# Binder Edits Against a Bacillus DUF3221 Protein

The target is a DUF3221 domain-containing protein from Bacillus.

Target sequence: MRKIGILVLAFFAFISGCNDKEENKIKTPKMQNLVGFILFKDDKSAVFLEGKHAPEKEDFELSQDRLIRKYKNHVVILGLSQIENKEDLVAGKKMKVWFNTLKESDPPKATIKKFNWL

Starting binder: NNSEEKLKELKKDEKDLKEMYANIMEIYRQVVEEPNEMSEKELRSNIFNLRRKIMIFMEDLVEYLEKVAQQ

Folding the sequences together gives this model.
């Protein structure tokens, strides 16, 4: 209860300025996205670190388990089955990825639909 | 300089979180009007991701405040 109450208070501060526009018109919800960096990939998946700052040089040598311990909630597994140009993916370069569903696994997983470099 | 750039990033993150919240409220409104399994799953997924991004934002904010306090 108390930890949820702290999040609720922060949430009220966020919504005070953005929520009351006349939203009577129907809008298509936008796809979810993440910004960050690929650390490793294979043919099917990539280990993705959400964040604005490039990974440390040493991070590219860590196992997935060590990355999860170090970065915790910032680690996401990307499924690559729906992108045709996955060979263009480059580790360590800042990018934005889009997906419809973020699975509630540990770490979270998303099959991405597209990506752009930033 | 570094503190100013960090603050700009926090402000951009705040804007992004507000947009995510607005998107969630749009999905919620659609679910209430016409409940269905697909839109309910979409709502749950978006809420999960927003919770993650709020936690990350709070971590970044704490780091910024600690940095400012060291000046």

All structures and binding outcomes here are computed predictions, not measurements.

## Glu26Gly

Glu26Gly is predicted to be neutral, and the starting binder remains the parent sequence. This first-helix glutamate only grazes target Ile26 and Lys27, so glycine probably gives up little.

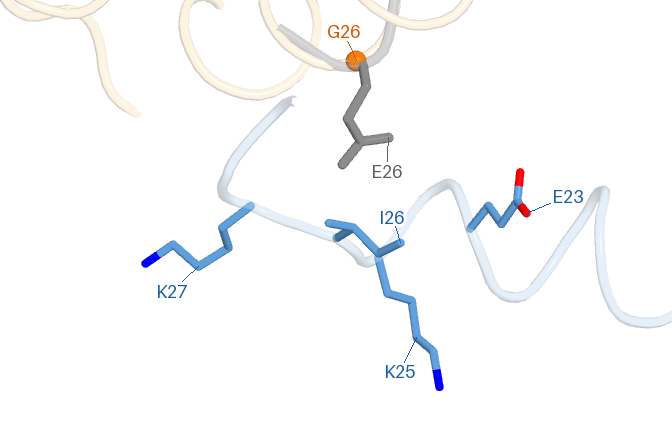
Glu26Gly near target Ile26 and Lys27, with the old side chain gray, the new one orange and target residues blue. Throughout, dashed lines are the polar contacts of just the one model drawn; only those that persist from model to model count as bonds in the text.

## Asn46Pro + Arg52Glu + Ile56Leu

This mutant ranks far worse and cannot be placed reliably on the target. In the parent's second helix, Asn46 touches target Gln32, Arg52 forms a salt bridge with target Glu50, and Ile56 rests against target Glu50 and His74. Proline may disrupt the helix and glutamate may repel Glu50, but the effects cannot be separated.

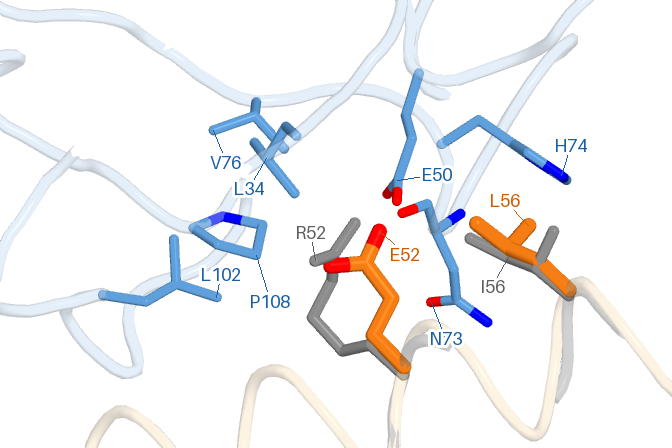
Arg52Glu and Ile56Leu, overlaid on the earlier pose, near target Glu50, Asn73 and His74.

## Glu9Lys

Glu9Lys is computed to be unfavorable, with no dependable binding pose. Glu9, in the first helix, lies against target Lys52, so the reversal plausibly brings like charges together.

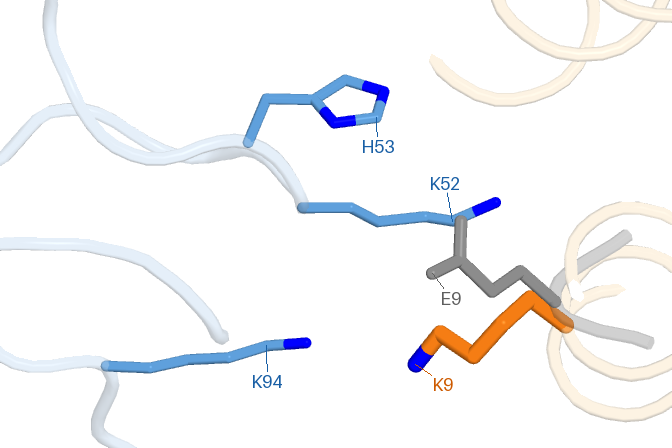
Glu9Lys near target Lys52, His53 and Lys94.

## Ser45Asp

Ser45Asp is predicted to be strongly deleterious, leaving the pose uncertain. The second-helix serine hydrogen-bonds to target Gln32 and the Leu102 backbone while touching Thr101. A larger, charged group may not fit so close to the target.

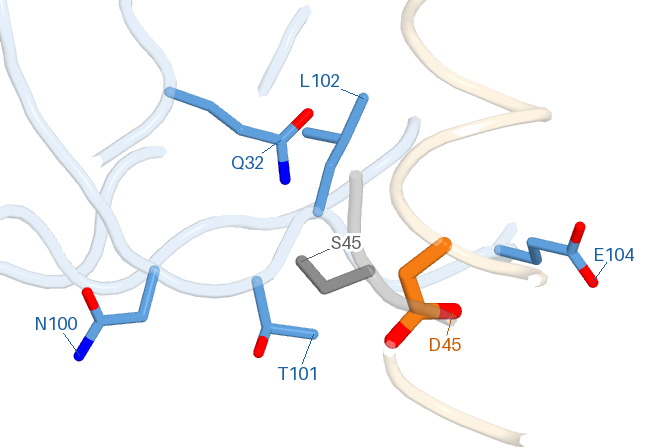
Ser45Asp beside target Gln32, Thr101 and Leu102.

## Arg44Lys + Ser45Gly + Asn49Leu

These second-helix edits rank far better, and the mutant becomes the parent sequence. Binder residue 49 trades a hydrogen bond to target Gln32 for packing against Gln32, Phe99 and Leu102. Lys44 loses arginine's salt bridge to target Glu104, and Gly45 loses serine's hydrogen bonds.

The binder shifts: its Asn23 and Ile27 leave target Pro29, while its Gln30, Phe48 and Arg52 gain contacts with target Gln32, Lys103 and Pro108, respectively. Burying leucine against nonpolar side chains, perhaps with room made by glycine, could explain the gain, though no edit is isolated.

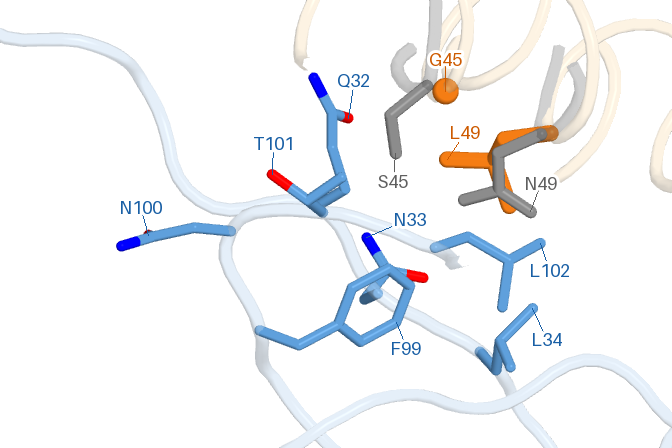
Asn49Leu and Ser45Gly near target Gln32, Phe99 and Leu102.

## Glu26Leu + Phe57Leu + Glu59Met

The combination is computed to be highly unfavorable. Binder positions 26 and 57 make no lasting target contact before or after, while Met59 only brushes target His74, to which Glu59 hydrogen-bonds. The pose moves, and binder Glu63 loses its salt bridge to target Lys52. These polar losses may be responsible, although Phe57Leu could also disturb the binder's fold.

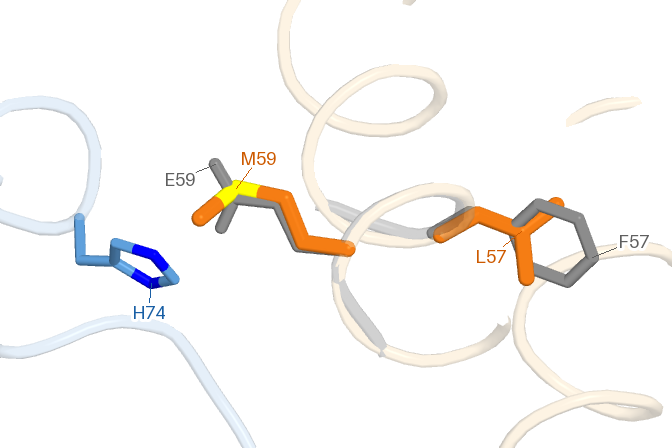
Glu59Met and Phe57Leu with target His74, the old binder overlaid on the new pose.

## Ile27Leu + Arg52Tyr + Lys53Arg

This mutant ranks far below the parent sequence. Binder residue 27 still grazes target Gln32, and residue 53 keeps its hydrogen bond to the target Asn33 backbone. Tyr52 preserves arginine's hydrogen bond to the target Asn73 backbone and lies against Leu102 and Pro108, but cannot form the salt bridge to Glu50. That loss is a likely contributor, though the pose also shifts and exchanges other contacts.

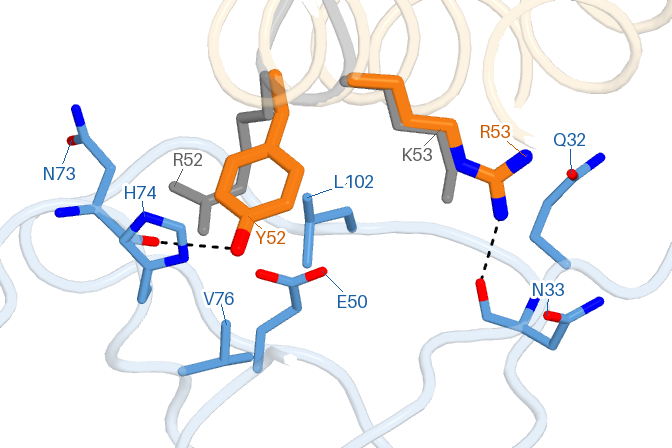
Arg52Tyr and Lys53Arg near target Asn33, Glu50 and Asn73, the old binder overlaid on the new pose.

## Asp13Arg + Arg52Thr + Met55Glu

These edits are predicted to be severely deleterious, and no credible pose emerges. Binder position 13 turns positive near target Lys52, threonine cannot replace arginine's bridge to target Glu50, and glutamate puts a charge where Met55 meets target Asn73. Any of these could contribute.

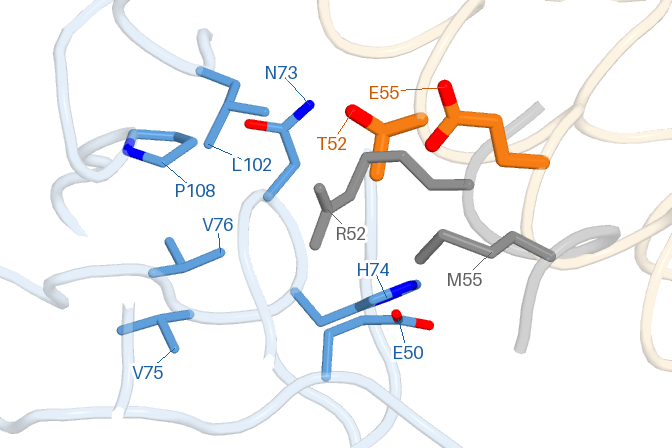
Arg52Thr and Met55Glu near target Glu50, Asn73 and Leu102.

## Ile27Lys + Arg52Phe + Glu59Thr

The mutant ranks much worse, and its placement is unresolved. Binder Ile27 has little target contact to lose. Phenylalanine, however, cannot make Arg52's polar links to target Glu50 and Asn73, and threonine may be too short to reach target His74 as Glu59 does.

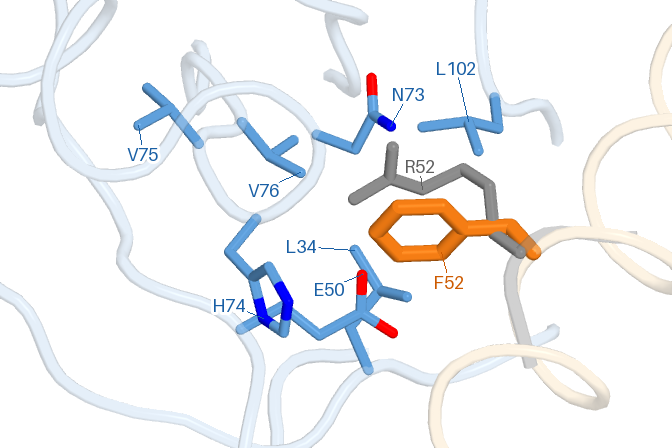
Arg52Phe, overlaid on the earlier pose, near target Glu50, Asn73 and Leu102.

## Met55Arg

Met55Arg is computed to be very unfavorable, with no reliable pose. The second-helix methionine lies against target Asn73. Together with the earlier glutamate variant, this suggests that the spot suits an uncharged side chain.

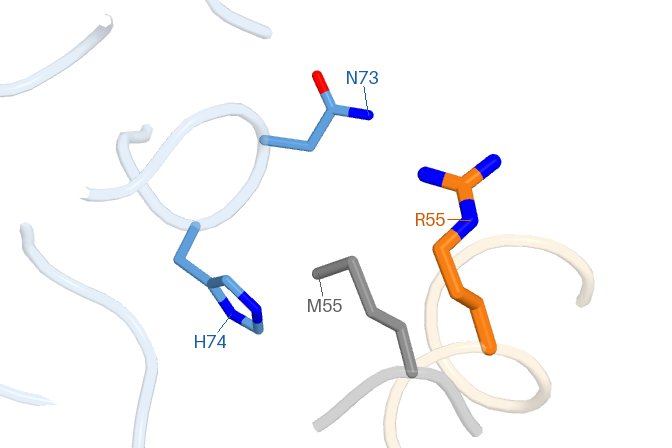
Met55Arg beside target Asn73 and His74.

## Tyr21Phe + Arg29Lys + Asn46Gln

This mutant ranks far worse and yields no trustworthy pose. In the parent, Tyr21 only skims target Ile15, Arg29 has no persistent partner on the target, and Asn46 sits against target Gln32. Lengthening residue 46 might crowd that contact, but the contacts do not clearly explain so large a drop.

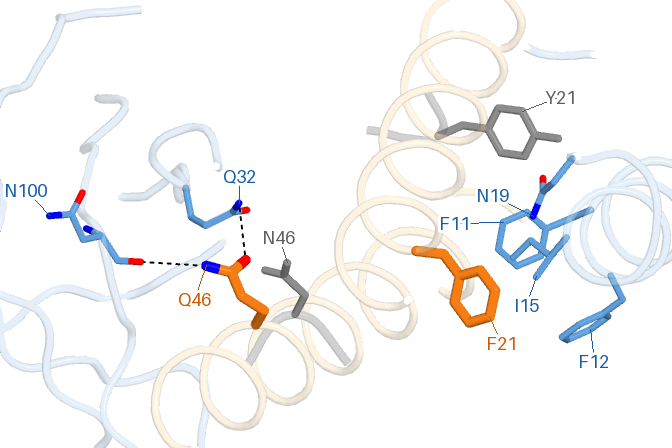
Asn46Gln and Tyr21Phe with target Ile15 and Gln32.

## Glu37Gln

Glu37Gln ranks level with the parent sequence and is not retained. Neither side chain at this binder loop position engages the target steadily, so the charge appears dispensable.

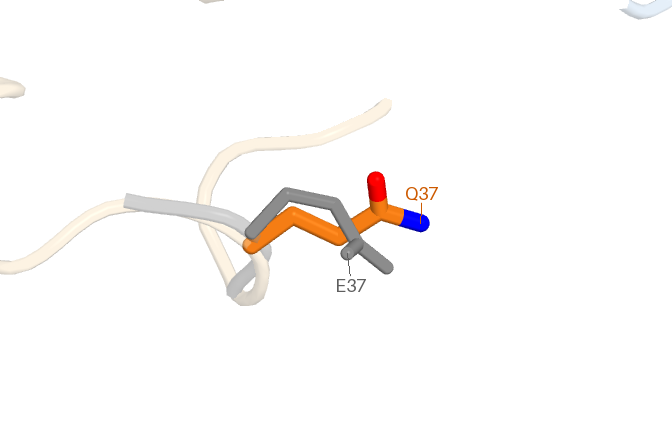
Glu37Gln, the old binder overlaid on the new pose, with no target residue close enough to draw.

## Arg51Glu

Arg51Glu is predicted to be strongly deleterious, and the pose becomes uncertain. This second-helix arginine forms a salt bridge with target Glu104, so glutamate probably turns attraction into repulsion.

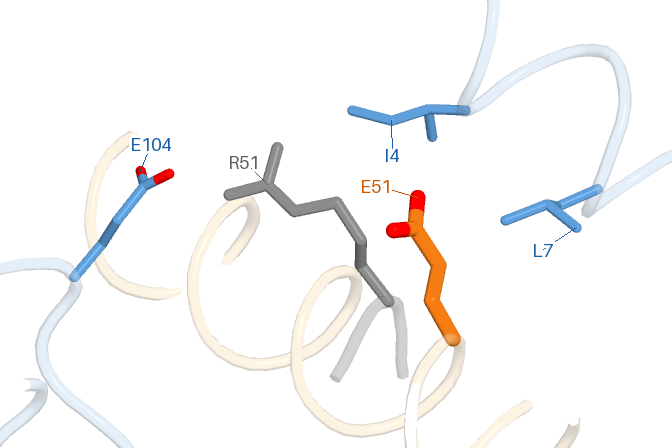
Arg51Glu with target Ile4, Leu7 and Glu104.

## Asp16Lys + Glu37Val + Glu63Asp

Together these edits rank far worse. Binder Lys16 places a positive charge near target Lys94, while Val37 just reaches target Lys30. The shorter Asp63 keeps the salt bridge to target Lys52 but loses the hydrogen bond to His53, and the shifted pose separates binder Asn46 from target Gln32. Repulsion and lost contacts may both matter.

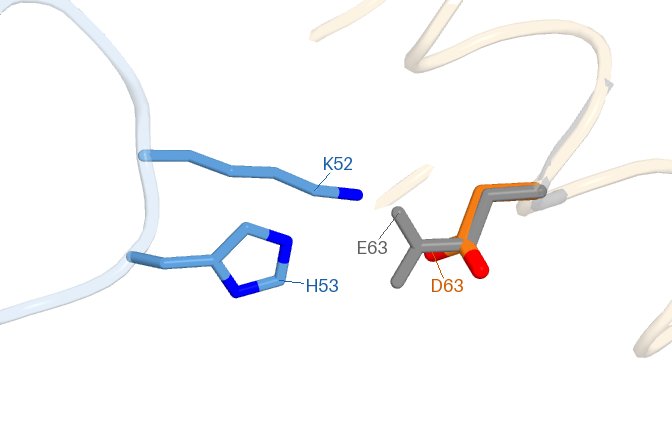
Glu63Asp beside target Lys52 and His53, the old binder overlaid on the new pose.

## Asp60Tyr

Asp60Tyr is predicted to be beneficial and is carried into the parent sequence. In the second helix, aspartate touches only target Lys52, whereas tyrosine lies along the Gly51, Lys52 and His53 loop and hydrogen-bonds to the Lys52 backbone. The pose adjusts so that binder Lys53 forms a salt bridge with target Glu50, and binder Ile56 also meets that glutamate. The ring's broader coverage and this reseating probably account for the gain.

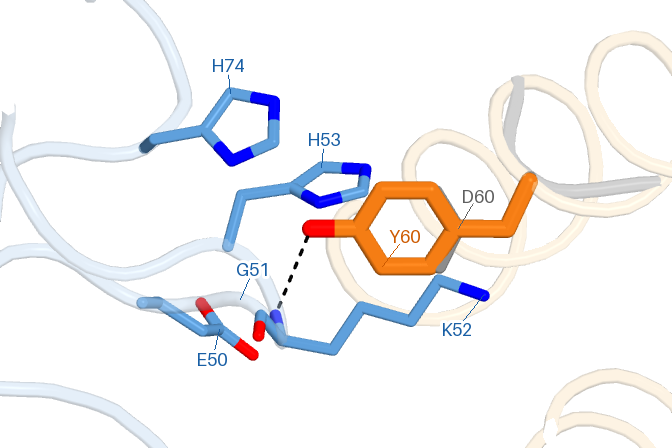
Asp60Tyr beside target Gly51, Lys52 and His53, the old binder overlaid on the new pose.

## Glu14Lys + Lys41Val + Ile56Val

This mutant ranks worse. Binder position 14 stays clear of the target, and position 41 still only brushes target Thr101. The smaller Val56 keeps its contact with target His74 but no longer reaches Glu50, and binder Lys53 loses its bridge to that glutamate. Looser packing there is a plausible cause.

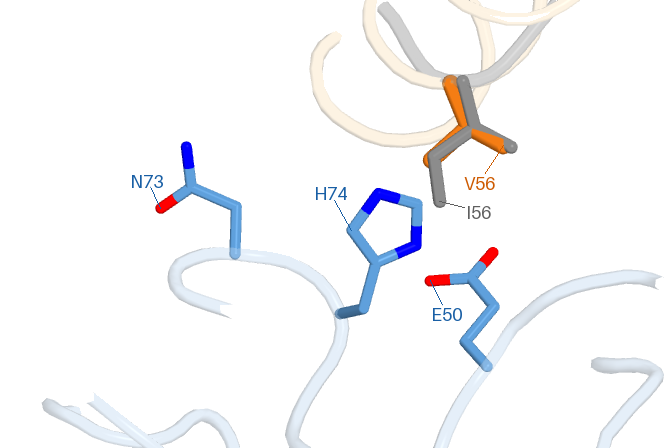
Ile56Val near target Glu50, Asn73 and His74.

## Asp16Glu + Tyr21Phe + Lys41Glu

The set is computed to be neutral, so the parent sequence stands. Binder residue 16 exchanges contact with target Lys52 for a salt bridge to Lys94, while Phe21 and Glu41 remain marginal to the interface. Binder Gln30 and Glu34 lose contacts with target Lys30, which may offset the new bridge.

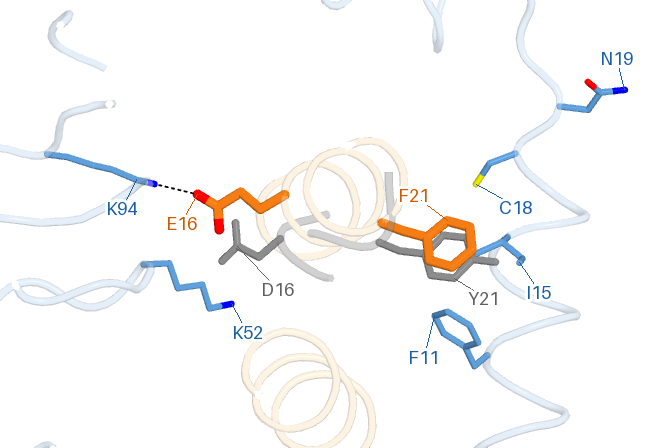
Asp16Glu and Tyr21Phe with target Ile15, Lys52 and Lys94.

## Phe48Ala

Phe48Ala ranks worse. The second-helix ring spans target Leu102, Lys103, Glu104 and Pro108, whereas alanine reaches only Glu104 and the pose shifts. The loss of buried nonpolar surface is the likely cost.

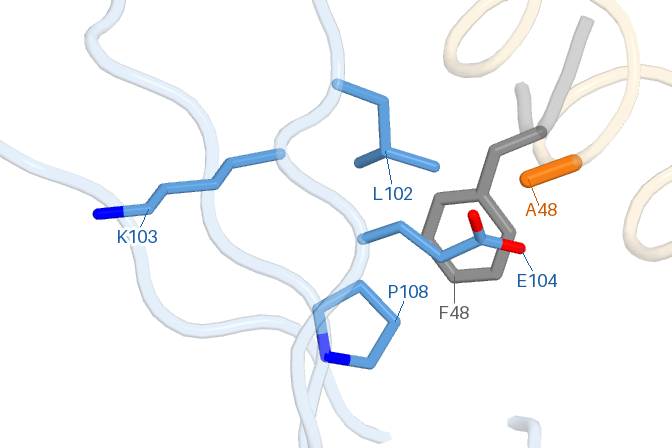
Phe48Ala beside target Leu102, Lys103, Glu104 and Pro108.

## What the target asks of a binder

The best design carries Arg44Lys + Ser45Gly + Asn49Leu + Asp60Tyr. It ranks far better than the starting binder, and its interface is predicted with confidence.

Final binder: NNSEEKLKELKKDEKDLKEMYANIMEIYRQVVEEPNEMSEKELKGNIFLLRRKIMIFMEYLVEYLEKVAQQ

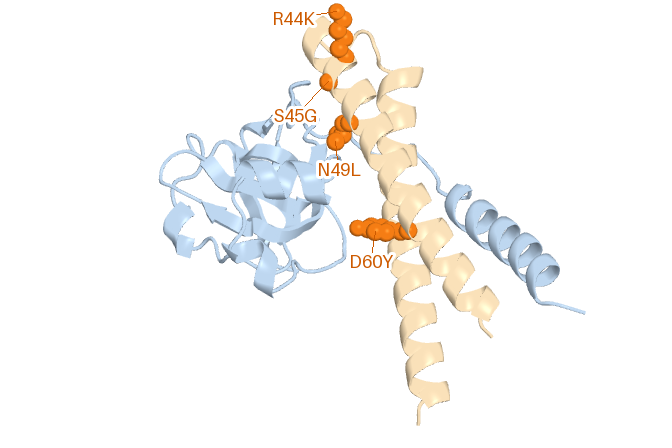
The final complex, with the target pale blue, the binder pale orange and side chains that differ from the start as orange spheres.

The predictions favor an interface carried by the binder's second helix. Single edits support aromatic bulk at binder position 48, against target Leu102 and Pro108, and at 60, along the target's Gly51 to His53 loop. They also support uncharged methionine at 55 and arginine at 51, near target Glu104.

Combined edits give less certain support to leucine at binder position 49, against target Phe99 and Leu102, with a small residue at 45. They likewise favor keeping binder Arg52 and Ile56 at target Glu50, and binder Glu59 and Glu63 within reach of target His74 and His53.

The changes to avoid, by these predictions, are positive charge facing target Lys52 or Lys94, negative charge facing target Glu50 or Glu104, aspartate at binder position 45, and shortening side chains that already reach the target. Peripheral edits such as Glu26Gly and Glu37Gln are expected to make little difference.